# Supplementary Note: Sequential Mutation of a Nanobody Modelled Against a DUF91 Domain-Containing Protein

## Target, site and starting binder

The target is a DUF91 domain-containing protein from Candidatus Woesearchaeota archaeon; the sequence used may be a single domain of it.

Target sequence: MYVEELSSIIEDEYDFVLRNIPIYSKRNRLVGEIDLMGIKDDKIDVYEVKCSHRIVKAQKQLKKIKKYYKDKVRNTFFFCGESGALLSV

The binder is a nanobody (VHH) of 118 residues.

Starting binder sequence: QVQLVESGGGLVQPGGSLRLSCVDSRSILSVGENNWYRQAPGKERELVAALGIDGSTNYADSVKGRFTISRDNAKNTVYLQMRDLKPEDTAVYYCNLRFGGSRDNGPWGQGTQVTVSS

Predicted structure:
Amino acid sequence: MYVEELSSIIEDEYDFVLRNIPIYSKRNRLVGEIDLMGIKDDKIDVYEVKCSHRIVKAQKQLKKIKKYYKDKVRNTFFFCGESGALLSV
Amino acid sequence: QVQLVESGGGLVQPGGSLRLSCVDSRSILSVGENNWYRQAPGKERELVAALGIDGSTNYADSVKGRFTISRDNAKNTVYLQMRDLKPEDTAVYYCNLRFGGSRDNGPWGQGTQVTVSS
Repeated sequence: MYVEELSSIIEDEYDFVLRNIPIYSKRNRLVGEIDLMGIKDDKIDVYEVKCSHRIVKAQKQLKKIKKYYKDKVRNTFFFCGESGALLSV
Repeated sequence: QVQLVESGGGLVQPGGSLRLSCVDSRSILSVGENNWYRQAPGKERELVAALGIDGSTNYADSVKGRFTISRDNAKNTVYLQMRDLKPEDTAVYYCNLRFGGSRDNGPWGQGTQVTVSS
């Protein structure tokens, strides 16, 4: 899992970094899971970490996360652990 | 890394009021659920009040109508206003953040003692 590697790369940019955060609807249904979240200045950056190229699935999950956090989401990223690429999405 | 600091506890007579404060110098309170817990000697820690990221509130039945949770984002402070205090409210009160649906994934404060006694 590349989440630990990414966390150590970015942690100095945030006041608080969290991993593997489930997000539930008001009806207590799981709507997504955040691989890595960085918190700074009353905002969050959301990172999806994949070993493969499942960008469409990641984008769908990120839409659900944005619905939960709304205007608190600053940036959303996709990290490809195999290449080390970090893409704004 | 943990920067939550509670204050405002003390000794108060039954029927009295106190306002607890929970401060974090980092601007993180508004992106999590803000919670107040309490723990009396020999008892389990219990949730007293919660303030969701959408502004919704939830209270333990034992404190409904007497306690109010609120947040002032400009001051990075969450409050617990306690009114009509009773001896059974005596406990150490802790503030906590929770992010998403996970338990115990965010910071805690060190606690502030509230004692209700004549």

Both chains are numbered sequentially, so the nanobody positions do not follow an antibody numbering scheme. All structures here are modelled, and every verdict on binding is likewise a computed one, drawn from how a structure prediction model rates the interface; nothing has been measured.

The target site combines three surfaces. Its strands present a greasy patch, F16, L18, M37 and I39. Beside this lies a charged rim with acidic D15, D41 and D42 and basic K26, K40, K43 and K72. A helix adds the aromatic pair Y68 and Y69.

In the starting model, binder CDR1 (R26 to V31) runs along the charged rim and reaches target I39. In CDR2, binder I53 meets the two target tyrosines and binder D54 forms a salt bridge with target K26. In CDR3, binder F99 covers the greasy patch, binder G101 pairs through its backbone with target P22, and binder P107 touches target F16. This binder is the first reference. Each mutant is compared with the current reference and replaces it only if predicted to be better.

## Mutants

### P107M

The P107M mutant underperforms the reference in silico. Binder P107, in CDR3, rests against target F16, and M107 does the same. Elsewhere binder S27 loses its contacts with target D41 and D42, while binder E33 and G100 gain hydrogen bonds to the target's Y68, Y69 and Y24. This mixed exchange does not clearly explain the result. The reference is unchanged.

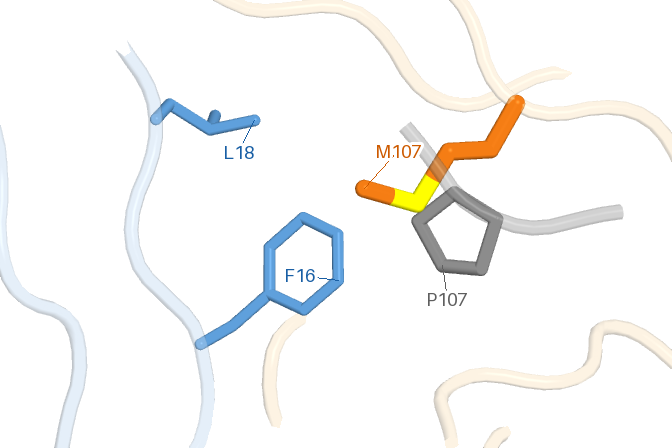
Close-up of P107M near target F16 and L18, with the old side chain in gray, the new one in orange and target residues in blue. Here and below, any dashes link polar atoms that lie close in one sampled model; only those that persist from model to model count as bonds in the text.

### I28P+F99K+G101F

The triple mutant I28P+F99K+G101F is strongly disfavored by the calculation. In the reference, binder I28 touches target I39, F99 covers target F16, L18, M37 and I39, and G101 makes a backbone hydrogen bond to target P22. The mutant's placement is too uncertain for its new contacts to be read. A charged lysine probably suits the greasy patch poorly, but the three mutations cannot be separated. The reference stays.

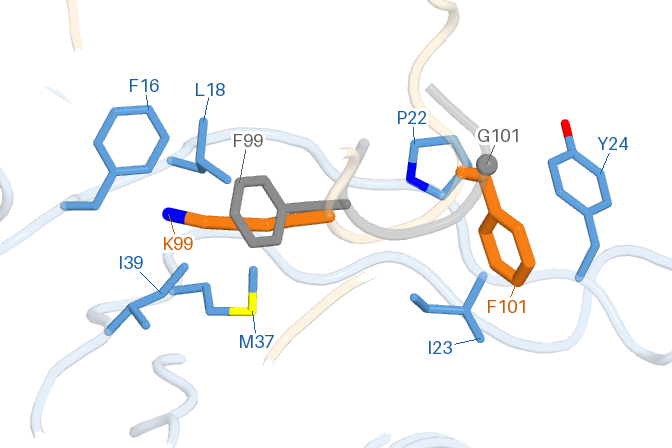
Close-up of F99K and G101F, with the mutant laid onto the earlier design's pose, near target F16, L18, P22, I23, Y24, M37 and I39.

### P107E

The P107E mutant is predicted to be neutral. The binder shifts on the target, and E107 loses the contact that P107 has with target F16. Binder R26 and I28 now touch F16 instead, while R26 leaves target D15 and S27 leaves target D41 and D42. These gains and losses may offset one another. With no predicted advantage, the mutation is not carried forward.

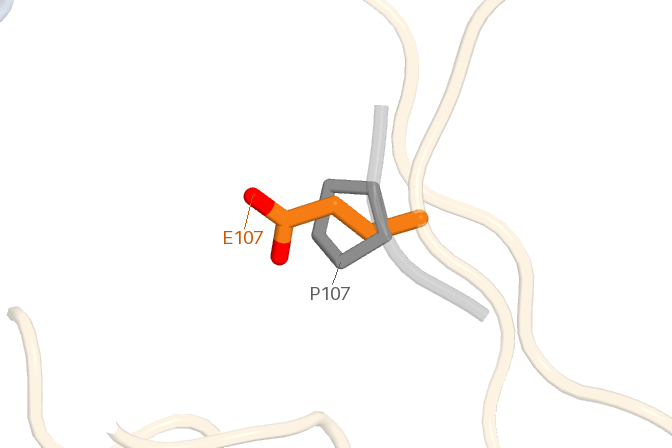
Close-up of P107E, with the old binder laid onto the new pose and no target residue near enough to be drawn.

### R26K

The R26K mutant comes out ahead in the prediction. Binder R26, in CDR1, lies against target D15; K26 keeps that contact and adds a salt bridge to the same aspartate. Both side chains are positively charged, so charge alone does not distinguish them, but the added salt bridge is a plausible contributor. R26K becomes the reference.

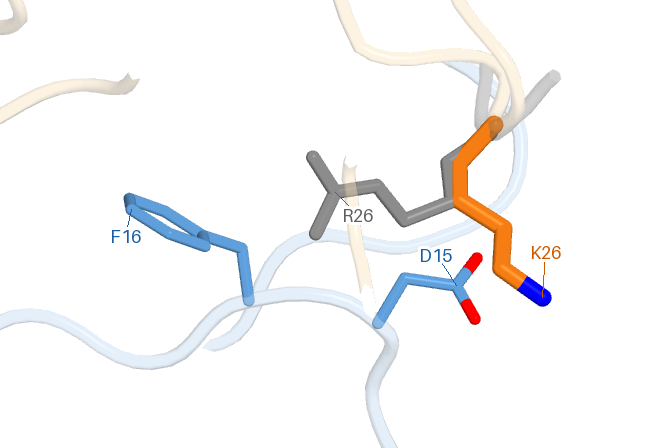
Close-up of R26K near target D15 and F16.

### N105D

The N105D mutant comes out far behind in the prediction. Binder N105, in CDR3, sits against target L18 in the reference. With D105, the model no longer settles on a reliable placement, so no replacement contact can be described. A likely reason is that a negative charge suits a leucine neighbor less well than a neutral amide does. N105 is retained.

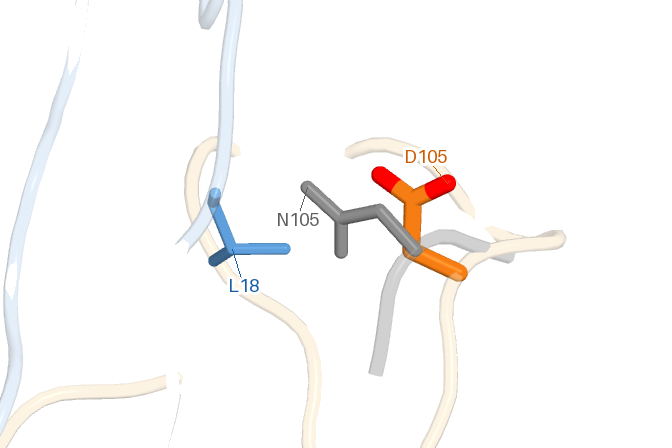
Close-up of N105D, with the mutant laid onto the earlier design's pose, near target L18.

### K26Y+S27M+P107S

The triple mutant K26Y+S27M+P107S is predicted to be highly deleterious. In the reference, binder K26 bridges to target D15, S27 touches target D41 and shares a backbone hydrogen bond with target D42, and P107 meets target F16. The mutant's pose is unreliable. Y26 lacks the positive charge that can pair with D15, which may contribute, but the blame cannot be divided. The reference is kept.

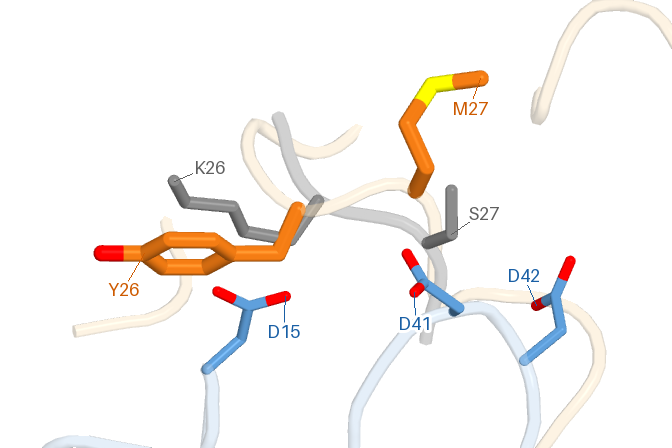
Close-up of K26Y and S27M, with the mutant laid onto the earlier design's pose, near target D15, D41 and D42.

### S30Q+G52L+I53L

The triple mutant S30Q+G52L+I53L is favored by the calculation. Binder Q30 keeps the hydrogen bonds that S30 makes to target D42 and K72, and adds packing and a backbone hydrogen bond at D42. Binder I28 also gains a backbone hydrogen bond there. L53 retains I53's contact with target Y68 and Y69, while position 52 has no steady contact before or after. Glutamine's greater length may help at the rim, though the three effects are not isolated. All three mutations enter the reference.

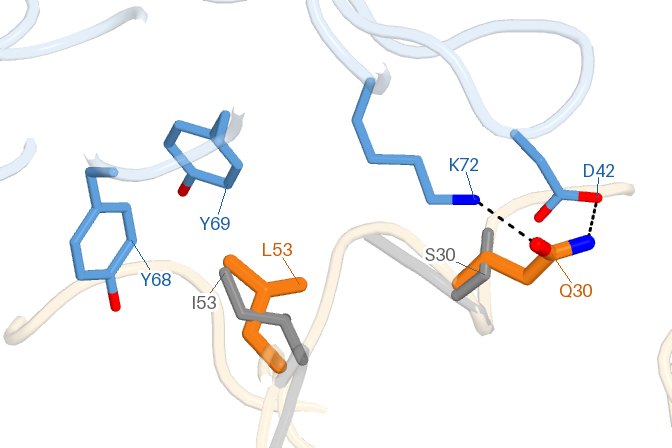
Close-up of S30Q and I53L near target D42, Y68, Y69 and K72.

### V31L+D54Y+P107K

The triple mutant V31L+D54Y+P107K underperforms the reference in silico by a wide margin. Binder V31 normally nestles among target I39, D42, K43, I44 and K72, D54 forms its salt bridge with target K26, and P107 touches target F16. None of these contacts can be traced with confidence in the mutant. D54Y removes the negative charge facing K26, a plausible but unproven part of the loss. The mutations are dropped.

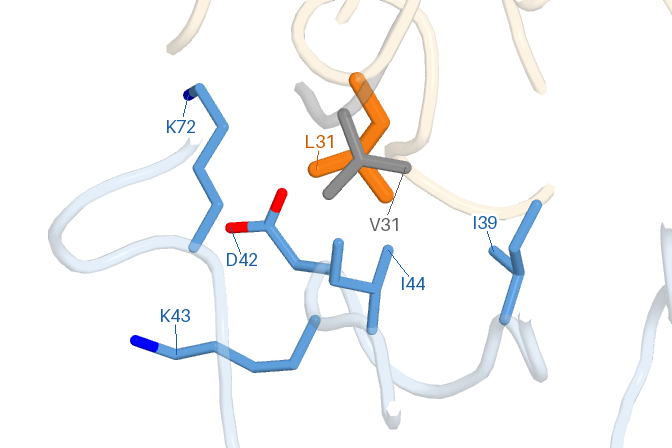
Close-up of V31L near target I39, D42, K43, I44 and K72.

### Q30T

The Q30T mutant is disfavored by the calculation. Binder T30 still hydrogen-bonds to target D42 and K72 and still lies against D42. What disappears is the backbone hydrogen bond to D42 from position 30, along with the one from neighboring binder I28. The shorter side chain may support this stretch of CDR1 less well. Q30 stays in the reference.

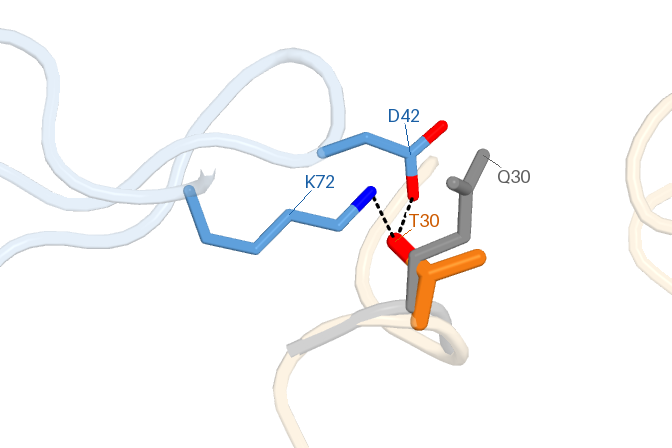
Close-up of Q30T near target D42 and K72.

### L53T

The L53T mutant comes out behind in the prediction. Binder L53, in CDR2, covers target Y68 and Y69, whereas T53 has no lasting contact with the target. As a single mutation, this isolates the position: the smaller, more polar threonine probably gives the tyrosines too little greasy surface. L53 is retained.

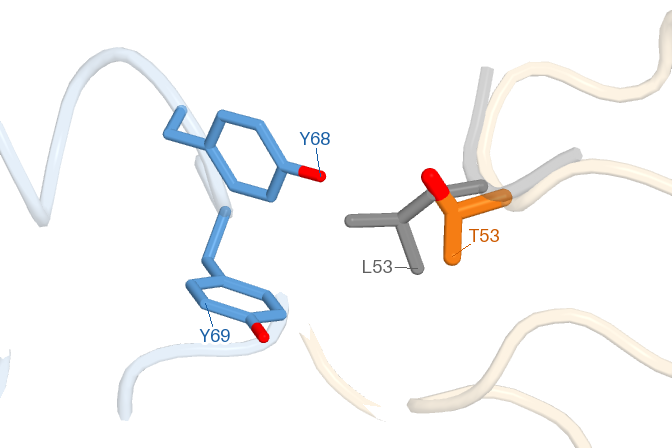
Close-up of L53T near target Y68 and Y69.

### K26R+Q30S+S102N

The triple mutant K26R+Q30S+S102N is predicted to be deleterious. Binder R26 touches target D15 and forms a salt bridge with it, which K26 does not show in the current reference. S30 keeps its hydrogen bonds to target D42 and K72 but loses Q30's packing and backbone hydrogen bond at D42. Binder residue 102 is marginal in both models, moving from the edge of target N20, I21 and P22 to that of Y24. Binder I28 loses its hydrogen bond to D42, and N105 its contact with target L18. These losses may outweigh the salt bridge, but no single mutation can be held responsible. The reference stands.

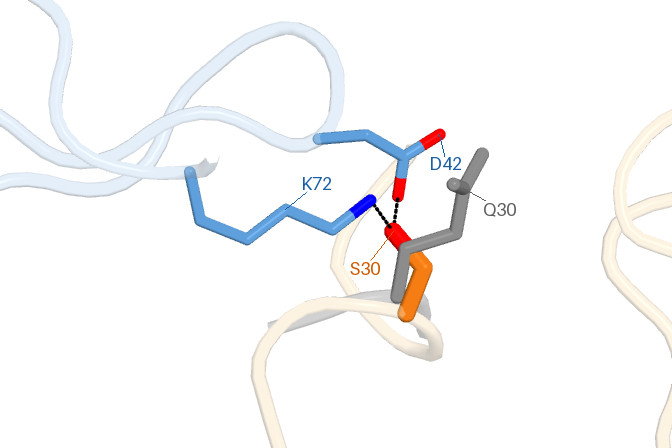
Close-up of Q30S near target D42 and K72.

### G101N

The G101N mutant underperforms the reference in silico. Binder G101 makes a backbone-to-backbone hydrogen bond with target P22. N101 gives that up, placing its side chain against target Y24 and hydrogen-bonding to Y24's backbone. The new contacts do not compensate in the prediction, perhaps because the bulkier residue fits less easily than glycine. G101 remains.

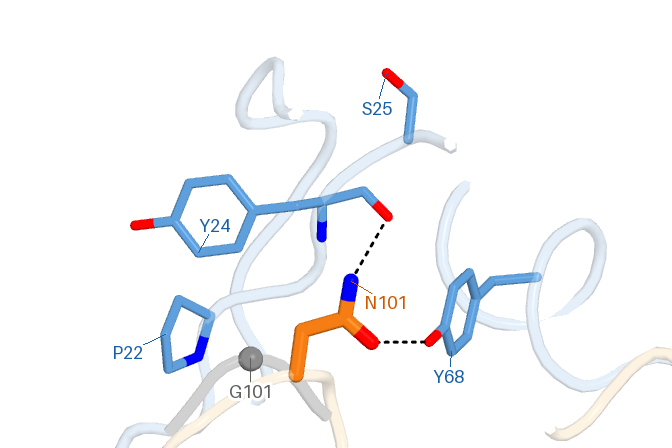
Close-up of G101N near target P22, Y24, S25 and Y68.

### R98E

The R98E mutant is predicted to be beneficial. Neither binder R98 nor E98, in CDR3, has a steady contact with the target, so any benefit is indirect. Binder E33 gains a hydrogen bond to target Y68, S56 gains one to target K26, and G100 pairs through its backbone with target Y24, while G101 loses its link to target P22. Replacing a positive charge with a negative one may also suit a site containing several lysines. R98E joins the reference.

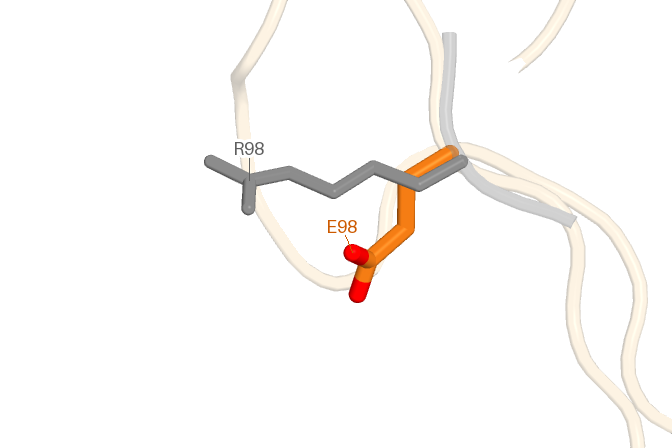
Close-up of R98E, with no target residue near enough to be drawn.

### I28T

The I28T mutant comes out behind in the prediction. Binder T28 keeps both contacts of I28: packing against target I39 and a backbone hydrogen bond to target D42. Elsewhere, binder V2 leaves target D15 and F16, and E33 loses target Y68, although G101 regains its backbone link to target P22. Threonine probably offers I39 less greasy surface than isoleucine does. I28 is kept.

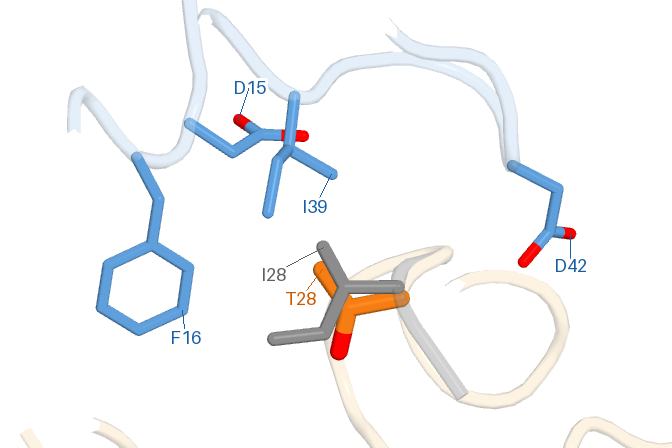
Close-up of I28T near target D15, F16, I39 and D42.

### S27H+Q30Y+D54T

The triple mutant S27H+Q30Y+D54T is strongly disfavored by the calculation. Binder H27 keeps the backbone hydrogen bond to target D42 but leaves D41. Y30 lies against target D42 and K72 without Q30's hydrogen bonds, and T54 loses the salt bridge to target K26. Backbone hydrogen bonds from binder I28 and L29 to D42 also vanish, as does the one from S56 to K26. Losing the charge at position 54 is a likely contributor, but its share is unknown. The reference stays.

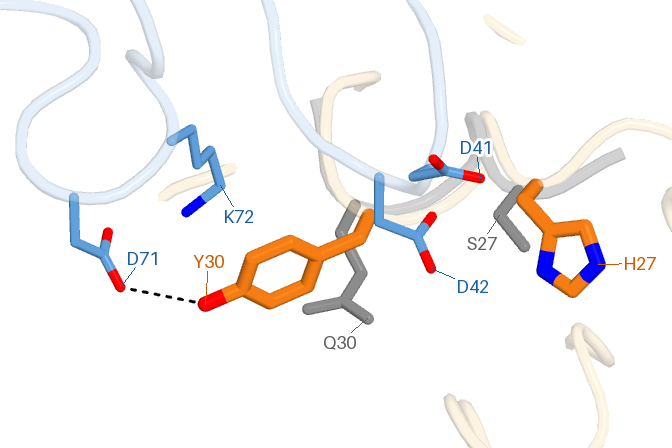
Close-up of S27H and Q30Y near target D41, D42, D71 and K72.

### L29T+L52Q+L53P

The triple mutant L29T+L52Q+L53P is predicted to be highly deleterious. Binder T29 retains L29's backbone hydrogen bond to target D42. Q52, however, loses L52's contact with target K26, and P53 loses target Y68 and Y69. Hydrogen bonds from binder E33 to Y68 and from the G100 backbone to Y69 go too. The reduced contact with the tyrosines may explain part of the drop, though the mutations are not separated. None is adopted.

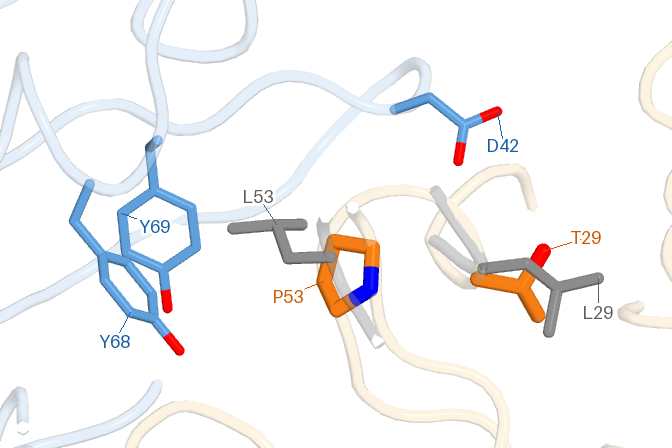
Close-up of L29T and L53P near target D42, Y68 and Y69.

### K26V+L29K+L52E

The triple mutant K26V+L29K+L52E underperforms the reference in silico. Binder V26 still touches target D15, and K29 keeps the backbone hydrogen bond to target D42. E52 loses L52's contact with target K26 despite its opposite charge. Binder V2 also leaves D15, and N105 leaves target L18. The uncharged valine cannot pair with D15, a possible but unisolated factor. The reference is unchanged.

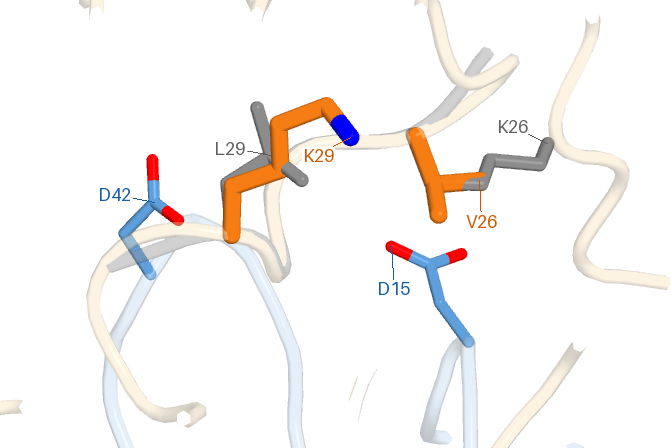
Close-up of K26V and L29K near target D15 and D42.

## Final design

The overall best is the R98E mutant, which also carries R26K, S30Q, G52L and I53L. It is predicted to outperform the starting binder by a large margin, with a confidently modelled interface.

Final binder sequence: QVQLVESGGGLVQPGGSLRLSCVDSKSILQVGENNWYRQAPGKERELVAALLLDGSTNYADSVKGRFTISRDNAKNTVYLQMRDLKPEDTAVYYCNLEFGGSRDNGPWGQGTQVTVSS

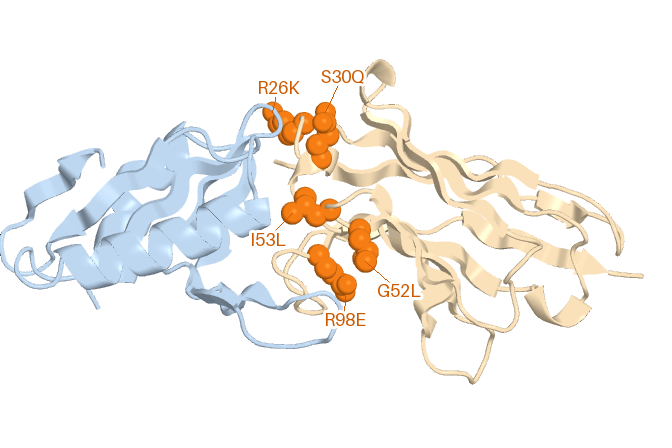
The whole final complex, with the target in pale blue, the binder in pale orange and the side chains that differ from the start as orange spheres.

## What this target wants from a binder

The predictions favor a CDR1 that follows the target's charged rim. At binder position 26, lysine facing target D15 is the best-supported choice: it beats arginine in a direct comparison, while tyrosine and valine appear only in losing combinations. At position 30, glutamine is favored over threonine at target D42 and K72; serine and tyrosine also fare worse, but alongside other mutations. Position 28 favors a greasy isoleucine against target I39.

In CDR2, position 53 calls for a greasy side chain on target Y68 and Y69. Leucine serves there, and threonine is predicted to be worse. An acidic residue at position 54 matches target K26, although its replacements were never tested alone.

In CDR3, the aromatic F99 covers the greasy patch, and its one replacement, lysine, falls within a failing combination. Position 105 favors neutral asparagine over aspartate beside target L18, and position 101 favors glycine over asparagine. Glutamate is favored over arginine at position 98, for reasons the contacts leave open. At position 107, proline is the safe choice: glutamate is neutral, methionine is worse, and serine and lysine lose only in company.

The predictions therefore advise against placing charge beside L18, trimming the greasy contact with the tyrosines, or adding bulk at G101. Keeping a contact is no guarantee either, since P107M and I28T both do so and still fall behind.